Mutating a nanobody against a Sphingobium helix-turn-helix protein

The target is an HTH cro/C1-type domain-containing protein from Sphingobium, and the sequence used here may be only one domain of it.

Target sequence: MTMLNNRDEGLSLTQTIANQTASGCKKMGLSLAQLALASAIDVERLHSIMDGKAKEITLREIAGLALGLGISPSVLLGDS

The binder is a nanobody (VHH) of 112 residues.

Starting design: EVQLVESGGGLVQAGGSLRLSCVASGIGASLDFTAWYRQPPGNERDWVATILDDGAFVADSVKGRFTVSRDNAKNTLYLQMNSLEPEDTATYYCWDLLNNIWGQGTLVTVSS

Residues are numbered sequentially along each chain, not by an antibody scheme. All structures and effects described here come from computer prediction and may differ from real binding.

The starting design sits on a largely nonpolar, helical surface of the target. From CDR3, binder W95 packs against target A66, L67, G70 and I71, while binder L97 covers target A63, A66, L67 and P73. F33 in CDR1 rests on target A63. In CDR2, T50 hydrogen-bonds to the backbone of target A38, T50 and L52 lean on target L67, F57 lies against target L37 and A40, and D54 forms a salt bridge with target R60. The framework also takes part: W47 packs on target L37 and A38, and Y37 hydrogen-bonds to the backbone of target L67, G68 and G70.

Each variant is made from, and compared with, the parent sequence, meaning the best design so far. Mutations are always in the binder.

1. T50P, L52E and D54G change CDR2 together. In the parent sequence, T50 bonds to the backbone of target A38, T50 and L52 pack on target L67, and D54 pairs with target R60. Predicted affinity is far lower, and the mutations are dropped. The variant has no reliable placement on the target. Proline lacks threonine's hydroxyl, glutamate puts a charge beside a leucine, and glycine cannot form a salt bridge, but their separate effects are unknown.

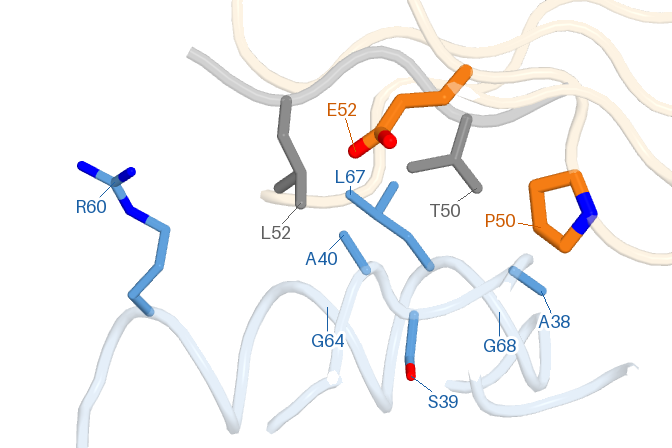
L52E and T50P, laid onto the parent's pose near target A38, R60 and L67, with old side chains in gray, new ones in orange and target residues in blue. In every panel, a dashed line is a polar contact in that particular model; the discussion ignores those that don't recur across predictions.

2. V58I lengthens a CDR2 side chain that only grazes target L37. The modelled interaction gets stronger, and I58 enters the parent sequence. Isoleucine makes the same marginal contact as valine, so the contacts do not explain the gain.

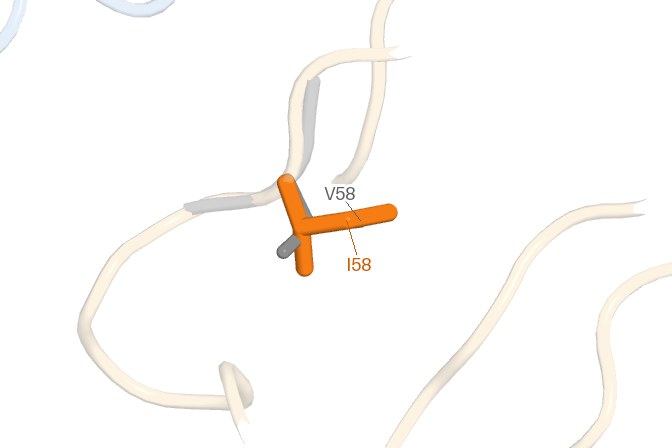
V58I, with no target residue near enough to be drawn.

3. T34A, I58V and L97Q come as a set. T34 in CDR1 brushes target L67, I58 brushes target L37, and L97 lies across target A63, A66, L67 and P73. The set is predicted to impair binding severely and is discarded. No dependable pose emerges. A polar glutamine on that nonpolar patch is a plausible cause, although the variant also undoes the previous gain and alters position 34.

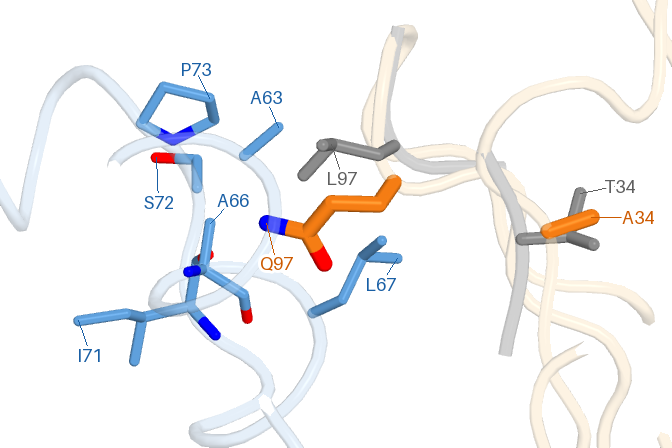
L97Q and T34A, laid onto the parent's pose beside target A63, A66, L67 and P73.

4. F57N replaces the CDR2 ring that packs on target L37 and A40 with a small amide. Predicted affinity is higher, so N57 is carried forward. Asparagine gives up A40 but still packs on L37 and adds a hydrogen bond to its backbone. An available backbone group seems to make a polar partner more useful here than a large ring.

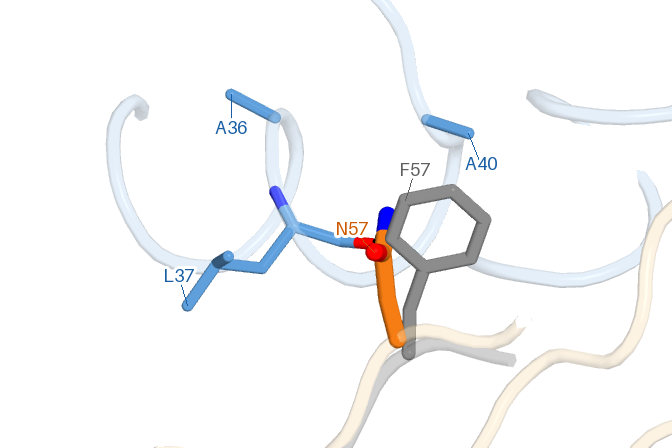
F57N next to target A36, L37 and A40.

5. G55D adds an acid at a CDR2 position with no steady target contact. The modelled interaction gets weaker, and the parent sequence keeps G55. D55 does form a salt bridge with target R60, but binder N57 loses its bond to the backbone of target L37. Replacing a flexible glycine may reshape the loop at a cost the new charge pair cannot repay.

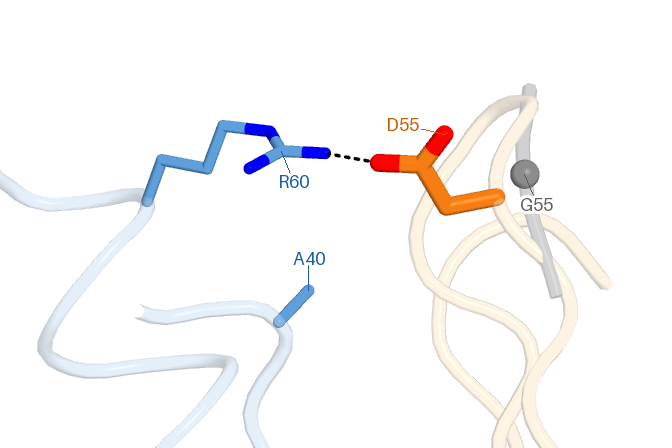
G55D with target A40 and R60.

6. D53R reverses the charge of a CDR2 residue that, in the current parent sequence, forms a salt bridge with target R60. Predicted affinity is much lower, and D53 stays. The variant cannot be placed on the target with confidence. The likely reason is that an attraction to R60 becomes a repulsion between arginines.

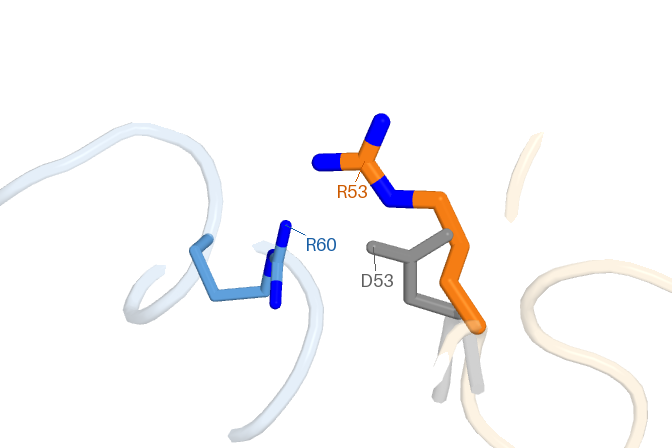
D53R, laid onto the parent's pose near target R60.

7. F33Y, T34S and L97V alter CDR1 and CDR3. F33 rests on target A63, T34 skims target L67, and L97 contacts target A63, A66, L67 and P73. Together they are predicted to improve binding, and all three join the parent sequence. Y33 now packs on target R60 as well as A63, S34 still skims L67, and V97 lets go of A63 while keeping the rest. Elsewhere, binder L52 reaches target A40 and binder N100 reaches target S72. A shorter side chain at 97 may let the surfaces settle closer, but no mutation can take the credit alone.

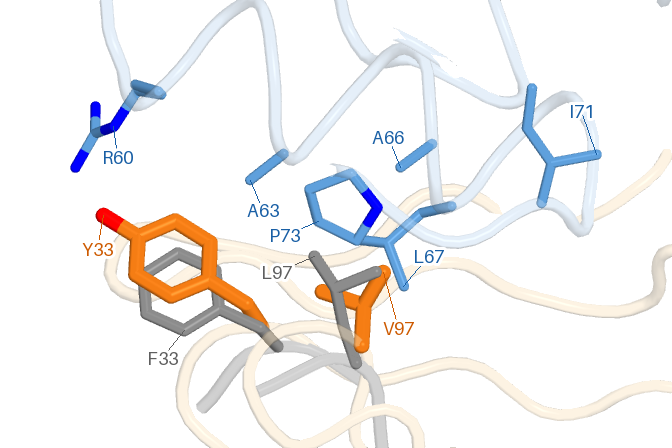
L97V and F33Y among target R60, A63, A66, L67 and P73.

8. T50I removes the hydroxyl from a residue that bonds to the backbone of target A38 and packs on target L67. Predicted affinity is lower, so T50 is retained. Isoleucine packs on both residues but cannot make the hydrogen bond, and binder Y37 also loses its bond to the backbone of target G68. Extra nonpolar contact appears to be a poor trade for these polar links.

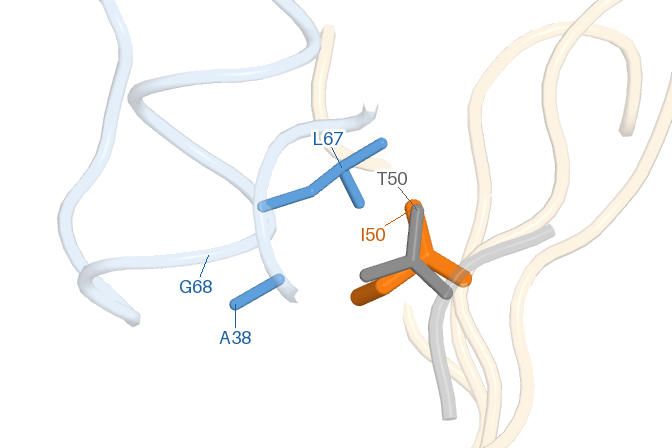
T50I beside target A38, L67 and G68.

9. D53R is now made in the updated parent sequence, where D53 still pairs with target R60. The modelled interaction gets far weaker, and the mutation is rejected. Once more there is no trustworthy pose. The same result in two backgrounds supports the inference that a positive charge here conflicts with R60.

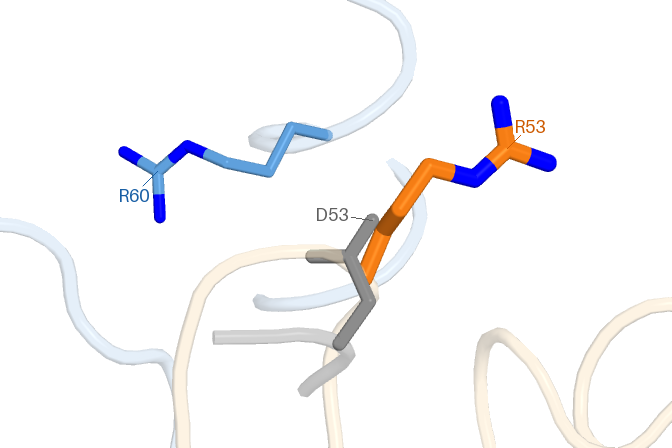
D53R with target R60.

10. S34I, L52F and I58S are introduced together. S34 and I58 lightly touch target L67 and L37, respectively, while L52 packs on target A40 and L67. Predicted affinity is far lower, leaving the parent sequence unchanged. Each new residue touches the same partners as before, yet binder Y37 loses its bond to the backbone of target G68, and binder T50 its bond to that of target A38. Added bulk at 34 or 52 may push the nanobody out of position, though S58 could contribute too.

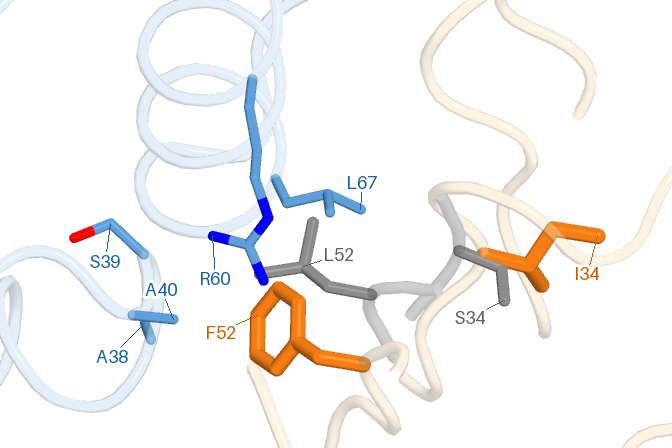
L52F and S34I near target A38, A40, R60 and L67.

11. L52Q puts an amide in place of the leucine lying against target A40 and L67. This is predicted to impair binding, and L52 remains. Glutamine keeps L67, leaves A40, and hydrogen-bonds to target R60 and the backbone of target S39, while binder Y33 gains contact with L67. The new bonds probably fail to repay the cost of stripping water from an amide and losing leucine's nonpolar fit.

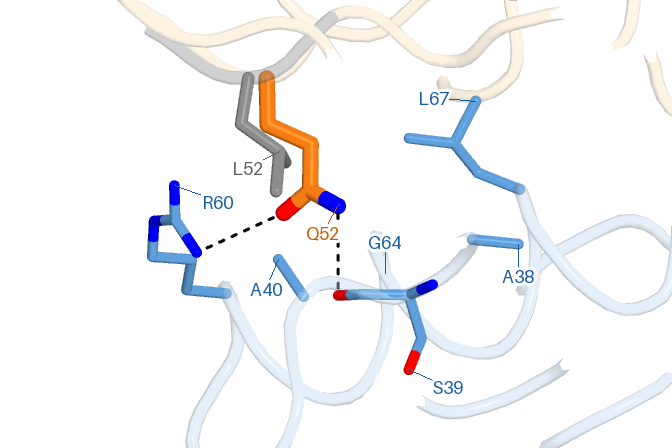
L52Q among target S39, A40, R60 and L67.

12. D53R, D54E and G55Y rewrite a stretch of CDR2. Both aspartates pair with target R60, and G55 has no lasting contact. The modelled interaction gets much weaker, and none of the mutations is kept. The model finds no convincing pose. D53R does this by itself, so the variant says little about E54 or Y55.

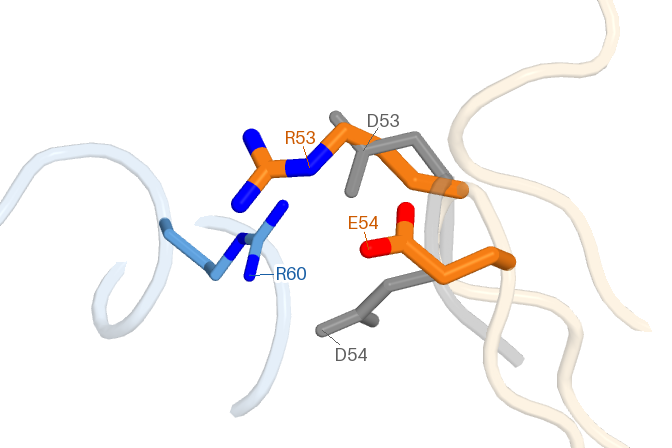
D53R and D54E, laid onto the parent's pose near target R60.

13. V97I slightly enlarges the CDR3 residue that sits on target A66, L67 and P73. Predicted affinity is lower, so valine stays. Isoleucine reaches target A63, as leucine did, but binder L52 loses target A40 and binder N100 loses target S72. Those contacts first appeared in the variant that brought in V97, which suggests that a larger side chain here props the surfaces apart.

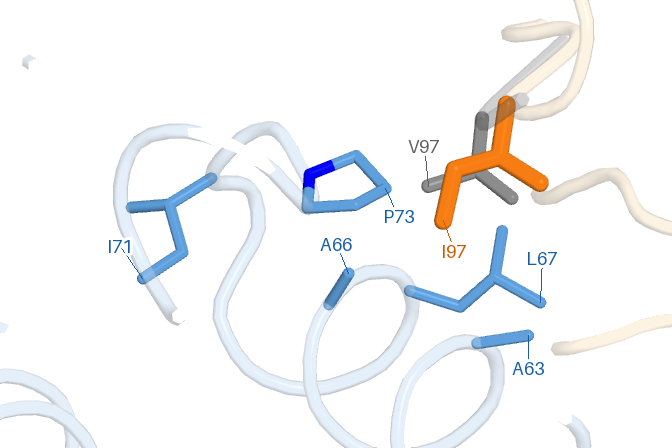
V97I against target A63, A66, L67 and P73.

14. W95T shrinks the CDR3 side chain that spans target A66, L67, G70 and I71. The mutation is predicted to impair binding and is not adopted. Threonine makes only faint contact with L67. Binder V97 picks up target A63, but binder T50 no longer packs on L67. A small side chain apparently cannot cover the surface that tryptophan's broad ring does.

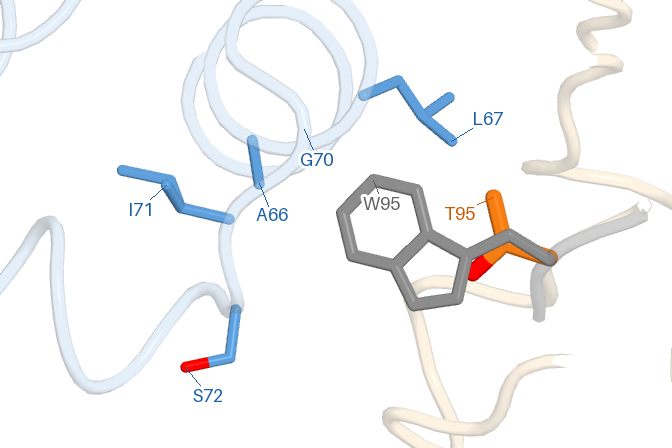
W95T with target A66, L67, G70 and I71.

15. D54N neutralizes a CDR2 acid that forms a salt bridge with target R60. Predicted affinity is about the same, and the parent sequence keeps D54. Asparagine makes no steady target contact, and binder L52 slips off target A40. This salt bridge seems dispensable, perhaps because D53 remains available to R60.

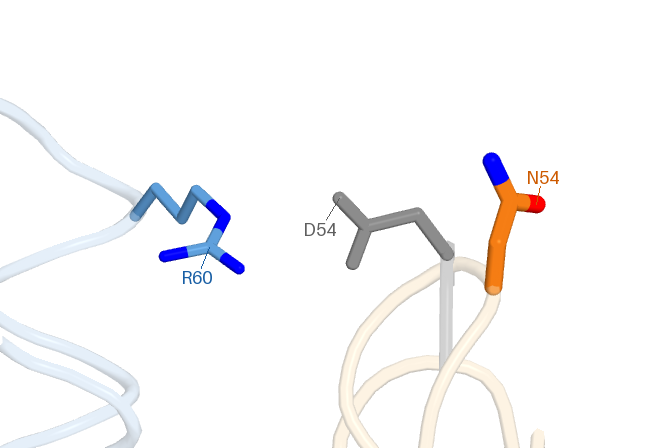
D54N near target R60.

16. I58L rearranges the branching of a side chain that just grazes target L37. The modelled interaction is essentially unchanged, so I58 stays. Leucine touches L37 just as lightly, and the position appears to accept either isomer.

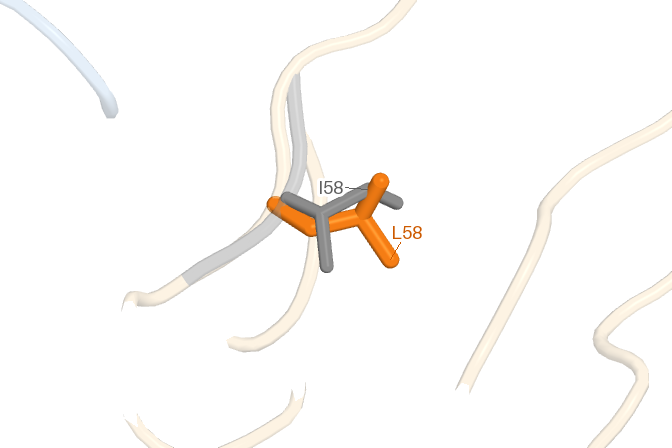
I58L, with no target residue close enough to appear.

The best design overall is variant 7, which carries F33Y, T34S, F57N, V58I and L97V. Its predicted affinity is far higher than that of the starting design, and its interface is modelled with confidence.

Final design: EVQLVESGGGLVQAGGSLRLSCVASGIGASLDYSAWYRQPPGNERDWVATILDDGANIADSVKGRFTVSRDNAKNTLYLQMNSLEPEDTATYYCWDVLNNIWGQGTLVTVSS

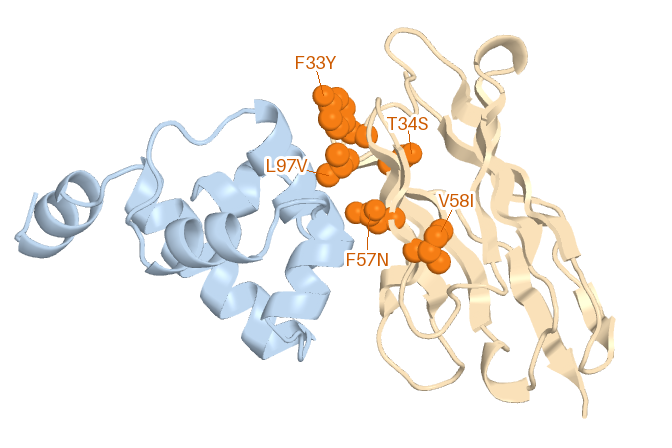
The whole final complex, with the target in pale blue, the binder in pale orange and side chains that differ from the start as orange spheres.

The predictions favor a binder that covers the nonpolar surface around target L67 with side chains of well-matched size: a broad tryptophan at binder position 95, valine rather than isoleucine at 97, and leucine rather than glutamine at 52. Y33 and W47 add packing, though neither is tested alone. At 58, isoleucine or leucine is preferred to valine, for reasons the contacts do not show.

Around that surface, the predictions favor hydrogen bonds to the target's backbone, from binder T50 to target A38, from binder N57 to target L37, and from binder Y37 to the turn at target L67, G68 and G70. Facing target R60, they favor aspartate over arginine at binder position 53, while the charge at 54 is optional. The changes to avoid are a positive charge at 53, an acid replacing G55, a small residue at 95, and added bulk that disturbs the backbone bonds. A new contact does not by itself raise predicted affinity, so each mutation should also be judged by what its neighbors lose.